# Nanobody mutations against an archaeal FeS cluster biogenesis protein

The target is an FeS cluster biogenesis domain-containing protein from Archaea.

Target sequence: MITVTSKAVETINAIVKEAKKTDPIRVFFAGYSCSGPSYMMAFDKKKDEDIETKVDGFTLIYEKGLEEELKEAIVDSVDTPEGPGVIVRVKPTGTTACSTCAGCH

Starting nanobody, numbered sequentially along the chain: QVQLVESGGGLVQPGGSLRLSCAASRSLSSFDFVGWYRQAPGKERESVASHLGGYGTYYADSVKGRFTISRDNAKNTVYLQMNSLKPEDTAVYYCTTASRAKFERSWGQGTQVTVSS

Predicted complex (target, then binder):
Amino acid sequence: MITVTSKAVETINAIVKEAKKTDPIRVFFAGYSCSGPSYMMAFDKKKDEDIETKVDGFTLIYEKGLEEELKEAIVDSVDTPEGPGVIVRVKPTGTTACSTCAGCH
Amino acid sequence: QVQLVESGGGLVQPGGSLRLSCAASRSLSSFDFVGWYRQAPGKERESVASHLGGYGTYYADSVKGRFTISRDNAKNTVYLQMNSLKPEDTAVYYCTTASRAKFERSWGQGTQVTVSS
Repeated sequence: MITVTSKAVETINAIVKEAKKTDPIRVFFAGYSCSGPSYMMAFDKKKDEDIETKVDGFTLIYEKGLEEELKEAIVDSVDTPEGPGVIVRVKPTGTTACSTCAGCH
Repeated sequence: QVQLVESGGGLVQPGGSLRLSCAASRSLSSFDFVGWYRQAPGKERESVASHLGGYGTYYADSVKGRFTISRDNAKNTVYLQMNSLKPEDTAVYYCTTASRAKFERSWGQGTQVTVSS
């Protein structure tokens, strides 16, 4: 099951309140990082084939093809230039660490 | 929401080059997500290239070494340089951006790229 940290729950609920939206929040593939694949979140409409996960105060959706990759994912809070935001971390998929990525460790 | 307008598509011969542009109506920060997706007839939309601030740049295996995503913050524009084009690159190309702090995702209306002899 996808894990949402307590801080991420607070951040997500604040974003939802500010946006005044009741839409589900889609988790989507955003690319690869030094730590492996990266995902982001955005308000979106549920599609028939989406997997749905209810969290306190909001609903997450993602396409069926991502279910296996996201079952151990961690949604966490992160500071951004626009204020607190959210990232989705997944386990590395092996040896995908990139030593030349900007901002990598 | 960000308004995104793509341009630079067209018809090109195999081996040719095109540069797509995506003009944004608001400032692009170095920590926002920007990306290019494409959709060929009868296929699902697929990610081609993207940049997520603090995490790096992604290219699909089918375009690595041929396509380059870049941005010009002064012009609020994202580019996709496409070299060594193949008929398999024929698709409608879409610009997208997303915000980690606002859960906003915006799509352009798309620009057609056709690679044909």

All structures and binding outcomes described here come from computational prediction, not from measurement.

## CDR3 and the target's strands

The mutation A98F, in the nanobody's CDR3, is predicted to weaken binding. Ala98 rests against the target's Met40, and the larger phenylalanine keeps that contact while also reaching target Phe28. The added contact does not explain the loss, and it shows that touching more of the target need not improve a design. The starting nanobody remains the parent sequence, the running best against which each mutant is judged.

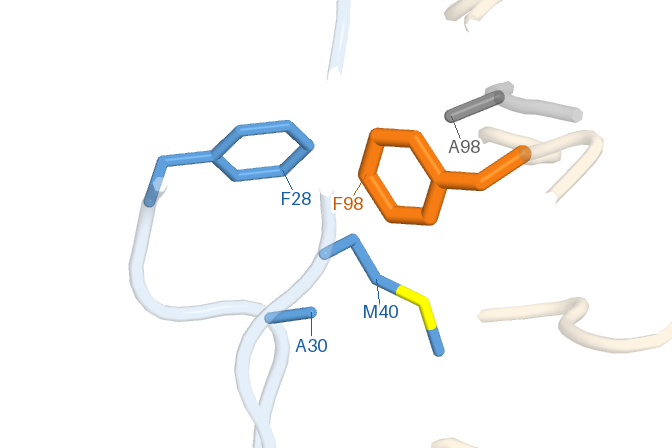
A98F beside target Phe28, Ala30 and Met40, with the old side chain in gray, the new one in orange and target residues in blue. Each close-up shows one of several predicted models, with close polar atoms joined by dashes; a bond that most other predictions lack is treated as absent in the text.

A mutant combining L52I in CDR2 with A101F and R105Y in CDR3 also ranks worse. Leu52 lightly brushes target Ala30, Ser38 and Met40, whereas isoleucine brushes only Ser38. Position 101 trades target Glu82 for Thr80 and Gly85, and Tyr105 keeps the arginine's contact with target Phe28 while adding Ala42. Any of the three changes could be responsible, and none is kept.

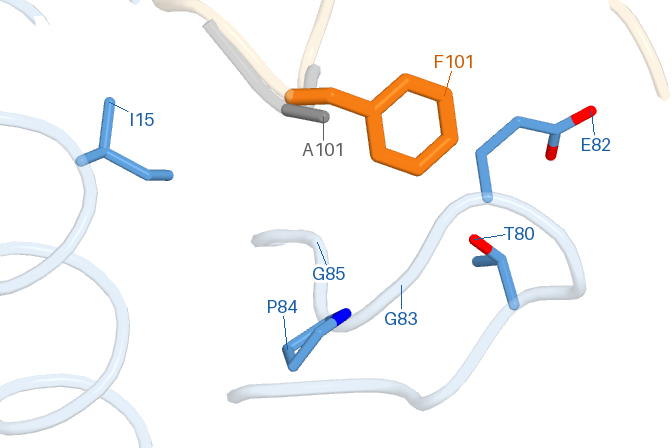
A101F near target Thr80, Glu82 and Gly85.

With F33R, R100K and F103T together, predicted binding is far weaker, and the mutant cannot be placed reliably on the target. In the parent sequence, Phe33 of CDR1 covers target Ala30 and Met40, while Arg100 lies against Met40 and forms a backbone hydrogen bond with target Val86. Phe103 nestles among the target's helical Ile12 and Ile15 and its strand residues Ile25, Met41, Ala42, Phe43 and Val86. Replacing two aromatic rings with a charged chain and a small polar group plausibly deprives these nonpolar surfaces of their partners.

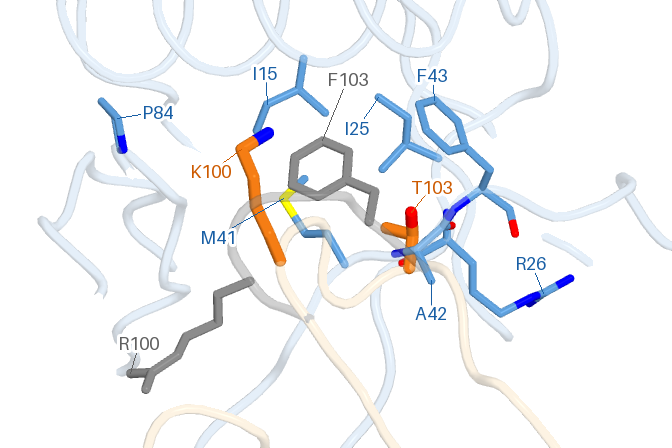
F103T and R100K, laid onto the parent's pose, with target Ile15, Ile25, Met41, Ala42 and Phe43.

The single CDR3 mutation K102T is predicted to strengthen binding. Lys102 only grazes target Ile15, Phe43 and Glu82, and threonine keeps just the light contacts with Ile15 and Phe43. Elsewhere, the nanobody's Phe33 gains target Phe28 and its Arg105 gains target Ala42. A short, β-branched residue next to Phe103 may help the loop settle against the strands. This mutant becomes the parent sequence.

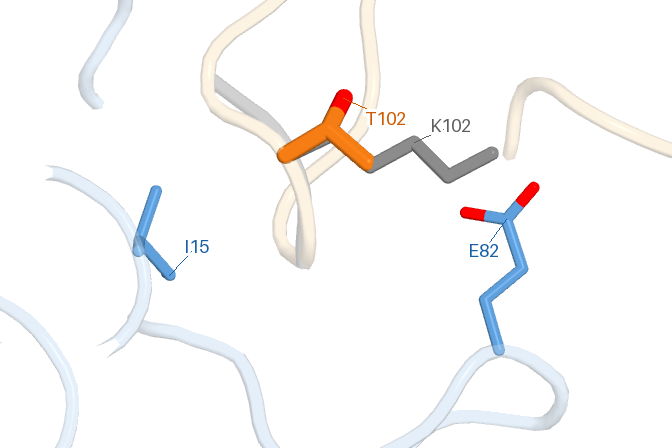
K102T near target Ile15 and Glu82.

## CDR1, CDR2 and the target surface around Ala30

The mutant carrying F33Y, Y55G and R105L is predicted to bind worse. Tyr33 touches the same target residues as the phenylalanine, namely Phe28, Ala30 and Met40. Glycine gives up the contacts that Tyr55, in CDR2, makes with target Ser33 and Ile87, and Leu105 holds target Ala42 but loses Phe28. New contacts elsewhere, including a salt bridge from nanobody Glu104 to target Lys21, evidently do not compensate.

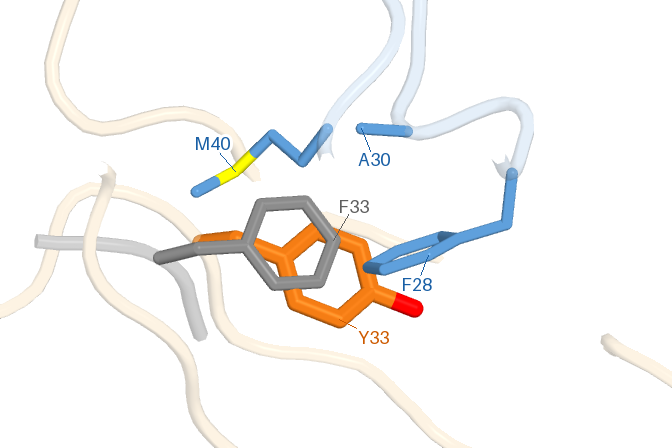
F33Y against target Phe28, Ala30 and Met40.

Combining S29T, F33G and Y58V makes predicted binding much weaker and moves the nanobody on the target. Position 29, in CDR1, is peripheral, skimming target Glu82 before the change and Pro81 after it. Gly33 has no side chain to cover the target's Phe28, Ala30 and Met40. In CDR2, Tyr58 lies along target Phe29, Gly31 and Tyr32, whereas valine loses Phe29 and picks up Ser33. The two missing rings are the likeliest causes, though their effects cannot be separated here.

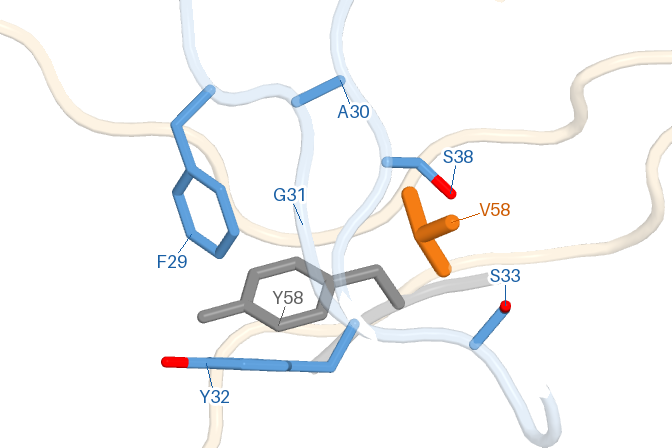
Y58V beside the target segment from Phe29 to Ser33.

On its own, Y58A ranks far worse. Alanine keeps only target Tyr32, leaving Phe29 and Gly31, and the nanobody's Arg100 loses target Thr80. Because glycine has no side chain, a flat ring can lie close over the target backbone at Gly31 while reaching the aromatic residues on either side. A methyl group is probably too small to do the same.

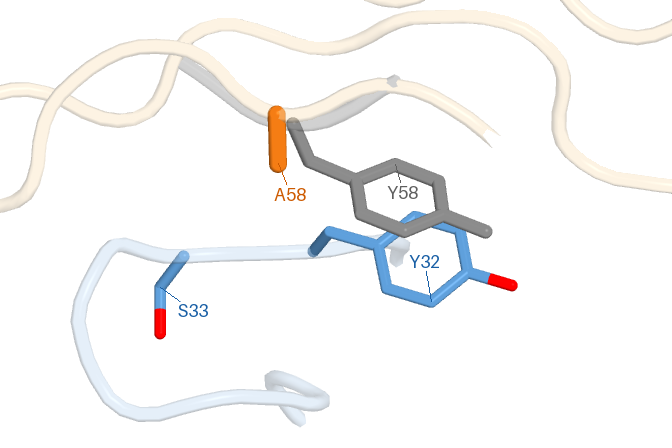
Y58A near target Tyr32 and Ser33, with the old nanobody laid onto the new pose.

Y55R is predicted to weaken binding. The tyrosine's contacts with target Ser33 and Ile87 give way to a faint touch on target Cys104. The nanobody's Arg100 also loses target Met40 and Thr80, although its Ala98 gains Met40. In this parent sequence, the flexible, charged side chain seems a poor substitute for the ring.

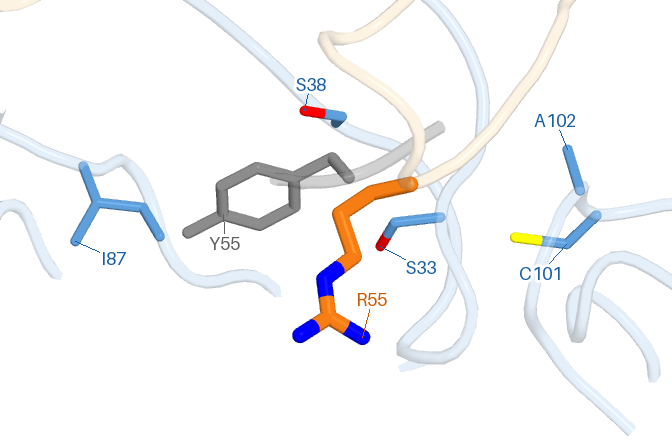
Y55R with target Ser33, Ser38, Ile87, Cys101 and Ala102.

## The surface around the target's Phe28 and Met40

Predicted binding is weaker with R105Q. Arg105 contacts both Phe28 and Ala42 of the target, while the shorter glutamine reaches only Phe28. Arginine offers a long aliphatic stem and a flat, charged tip that can lie against an aromatic ring, and either may contribute here.

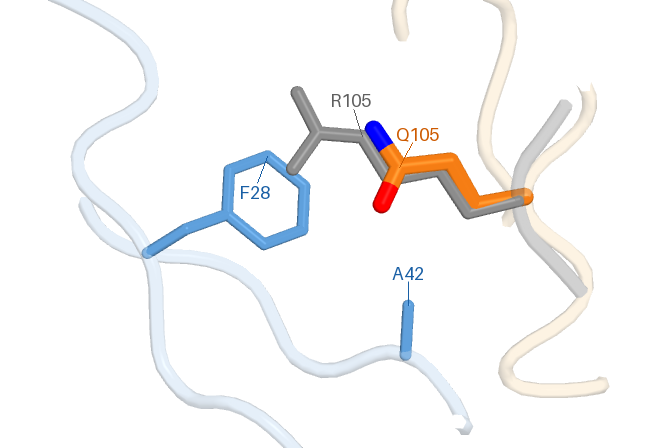
R105Q beside target Phe28 and Ala42.

The CDR3 triple mutant R100T, F103G and R105V ranks far worse, and no dependable binding geometry emerges for it. In the parent sequence, Arg100 spans target Met40, Thr80 and Val86, Phe103 fills the pocket between helix and strands, and Arg105 covers target Phe28 and Ala42. All three side chains shrink at once, which probably leaves the loop too little to grip with.

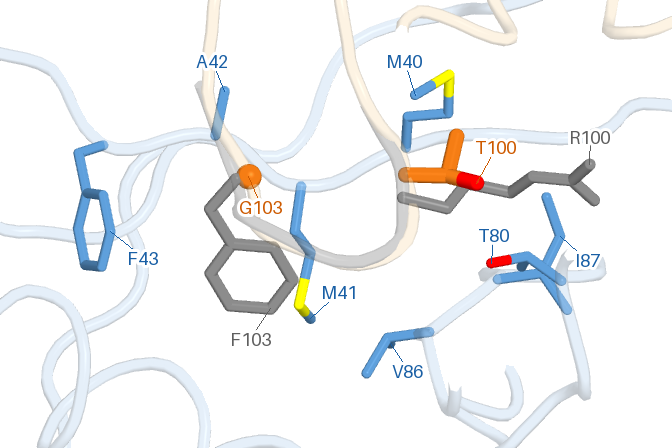
F103G and R100T, laid onto the parent's pose, with target Met40 to Phe43, Thr80 and Val86.

S30I, in CDR1, is predicted to bind worse. Ser30 makes only glancing contact with target Glu82, and isoleucine finds no lasting partner. Nanobody Tyr55 also loses target Ile87, and Arg100 no longer rests against target Val86. A hydrophobic side chain probably has little to gain at this polar edge.

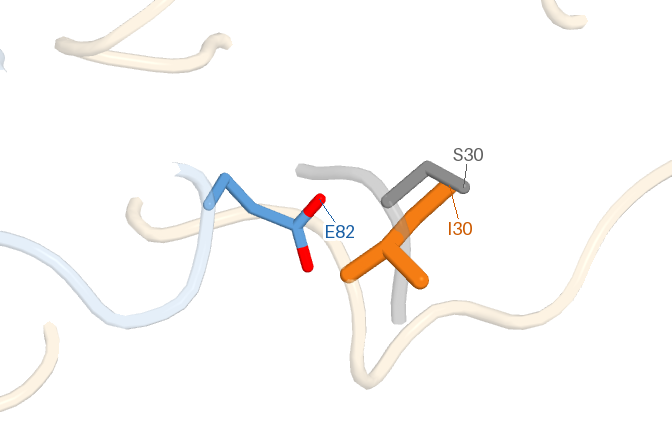
S30I near target Glu82.

Together, F33S, F103L and R105L weaken predicted binding. The nanobody's Ser33 loses target Phe28 and only skims Ala30 and Met40. Leu103 stays in the pocket and keeps the backbone hydrogen bond to target Phe43, but no longer reaches Ile12, Ala42 or Val86. Leu105 retains target Phe28 without Ala42. The salt bridge between nanobody Glu104 and target Lys21 appears again, and again it fails to offset thinner packing.

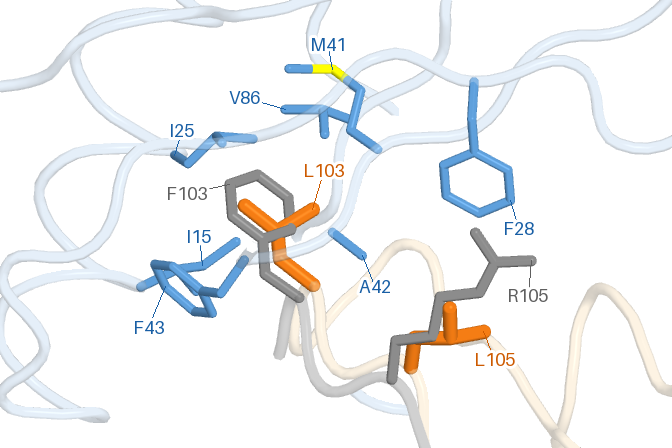
F103L and R105L among target Ile15, Ile25, Phe28, Met41, Ala42, Phe43 and Val86.

R105V alone is predicted to weaken binding greatly. Valine still touches target Phe28 and Ala42, and the only contact lost is that of nanobody Arg100 with target Val86, so the contacts hardly explain the size of the drop. Arginine's reach or charge may matter, or a β-branched residue may sit badly at this point in the loop.

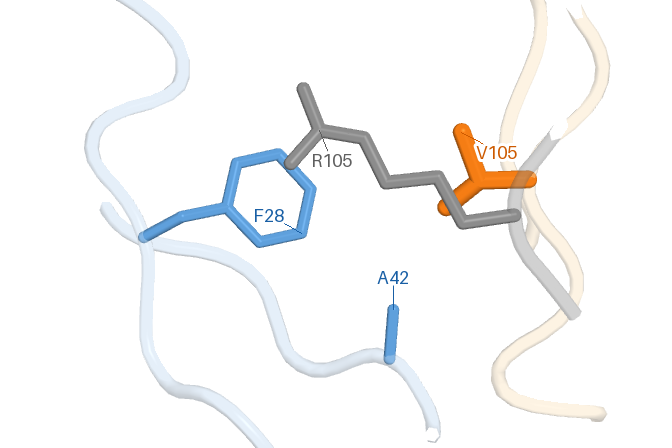
R105V against target Phe28 and Ala42.

The mutant with F33Y, Y55R and S99I is predicted to bind better. Tyr33 preserves the aromatic cover over target Phe28, Ala30 and Met40, while Arg55 gives up target Ser33 and Ile87 without finding a stable replacement. In CDR3, Ser99 grazes target Met40 and Met41, and isoleucine grazes only Met40. The nanobody repositions, and its Arg100 loses target Thr80 and Val86, including the backbone hydrogen bond.

These contacts do not account for the gain. Y55R ranked worse alone, F33Y appeared earlier in a mutant that ranked worse, and S99I has not been tested separately, so the credit belongs to the combination. All three mutations join K102T in the new parent sequence.

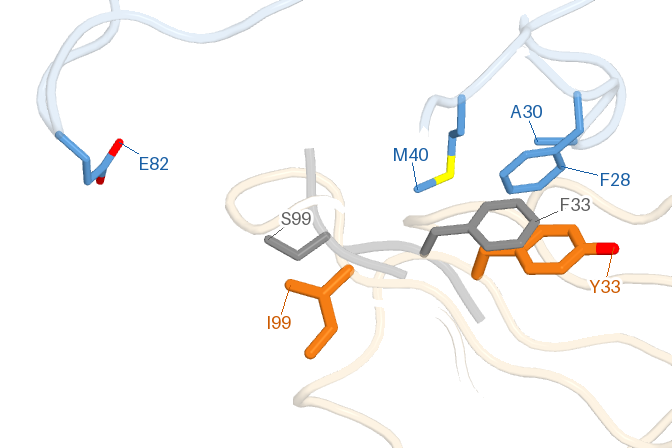
F33Y and S99I with target Phe28, Ala30, Met40 and Glu82.

## The target's hydrophobic pocket and neighboring strands

F103L, now made by itself, ranks worse. Leucine keeps target Ile15, Ile25, Met41 and Phe43, along with the backbone hydrogen bond, but loses Ile12, Ala42 and Val86. Nanobody Ala101 gains target Glu82, and Glu104 pairs with target Lys21, yet neither makes up the difference. Hydrophobicity alone appears insufficient, and the pocket seems to need the breadth of the ring.

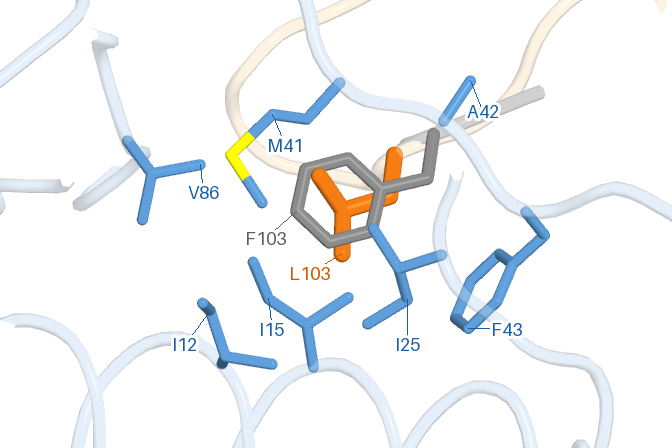
F103L among target Ile12, Ile15, Ile25, Met41, Ala42, Phe43 and Val86.

With Y58L, predicted binding is far weaker. Leucine reaches target Phe29 and Tyr32 but misses Gly31 between them, and the hydrogen bond from nanobody Ser50 to the backbone of target Ala30 disappears. Taken with the alanine and valine mutants, this suggests that aliphatic side chains cannot reproduce tyrosine's flat fit along the strand.

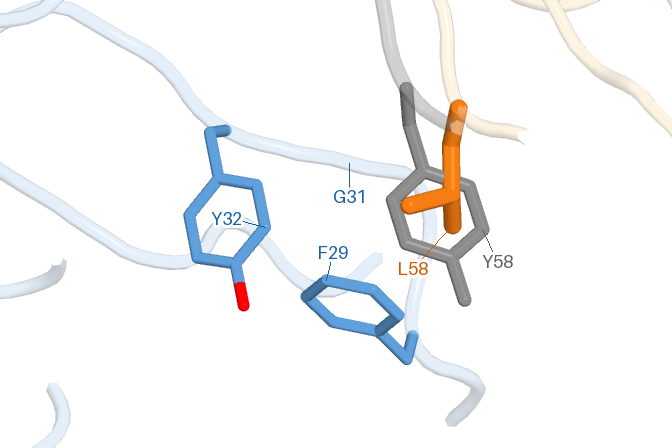
Y58L beside target Phe29, Gly31 and Tyr32.

F103P is predicted to bind much worse. Proline retains target Ile15, Met41, Ala42 and Phe43, and a backbone hydrogen bond to Phe43 survives. However, it falls short of Ile12, Ile25 and Val86, and nanobody Arg100 loses target Met40. Its compact ring probably leaves much of the pocket empty and may also constrain the loop.

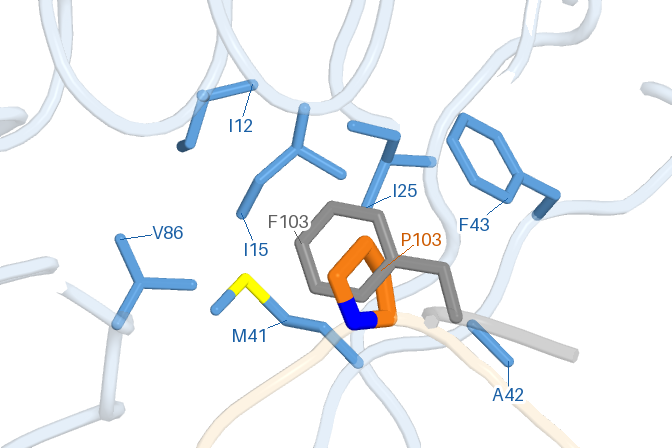
F103P with target Ile12, Ile15, Ile25, Met41, Ala42, Phe43 and Val86.

R100L also ranks far worse. Arginine and leucine both rest against target Met40, so the contacts offer no explanation. The arginine's length or charge may contribute in a way that close contacts do not reveal.

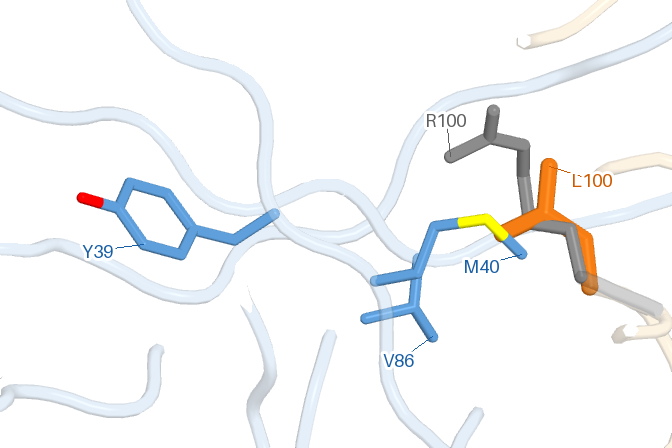
R100L near target Tyr39, Met40 and Val86.

The combination of Y58Q, I99G and F103T is predicted to weaken binding sharply, leaving the nanobody's placement uncertain. It removes the ring that lies along target Phe29, Gly31 and Tyr32, the ring that fills the pocket, and Ile99's light contact with target Met40. The result fits the single mutants at positions 58 and 103, but says little about position 99.

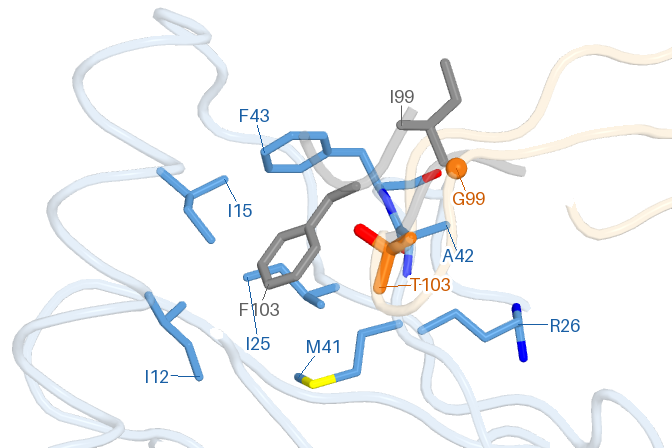
F103T and I99G, laid onto the parent's pose, with target Ile12, Ile15, Ile25, Met41, Ala42 and Phe43.

## The interface as a whole

The best design carries F33Y, Y55R, S99I and K102T. It is predicted to bind far better than the starting nanobody, and its interface is modelled with confidence.

Final sequence: QVQLVESGGGLVQPGGSLRLSCAASRSLSSFDYVGWYRQAPGKERESVASHLGGRGTYYADSVKGRFTISRDNAKNTVYLQMNSLKPEDTAVYYCTTAIRATFERSWGQGTQVTVSS

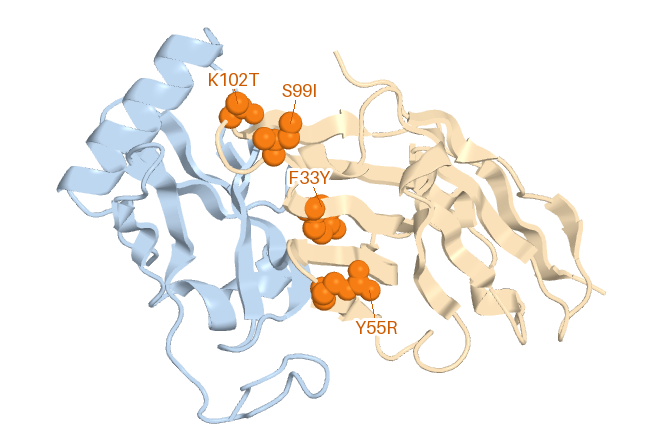
The final complex, with the target in pale blue, the nanobody in pale orange and the side chains that differ from the start as orange spheres.

The predictions favor a binder that meets this target with aromatic side chains. Phe103 fills the pocket between the target's helical Ile12 and Ile15 and the neighboring strands, and its backbone hydrogen bonds to target Phe43. Tyr58 lies along target Phe29, Gly31 and Tyr32, close to the hydrogen bond from nanobody Ser50 to target Ala30. A ring at position 33 covers target Phe28, Ala30 and Met40, with nanobody Leu52 sharing the last two, although position 33 was only ever varied in combination.

The predictions also favor arginine at position 100, against target Met40, and at position 105, against target Phe28 and Ala42. Position 102 does better with threonine than with lysine, while Arg55 and Ile99 are supported only in company with Tyr33. The changes to avoid are smaller or nonaromatic residues at positions 58 and 103, shorter replacements for either of those two arginines, and added hydrophobic bulk at positions 30 and 98.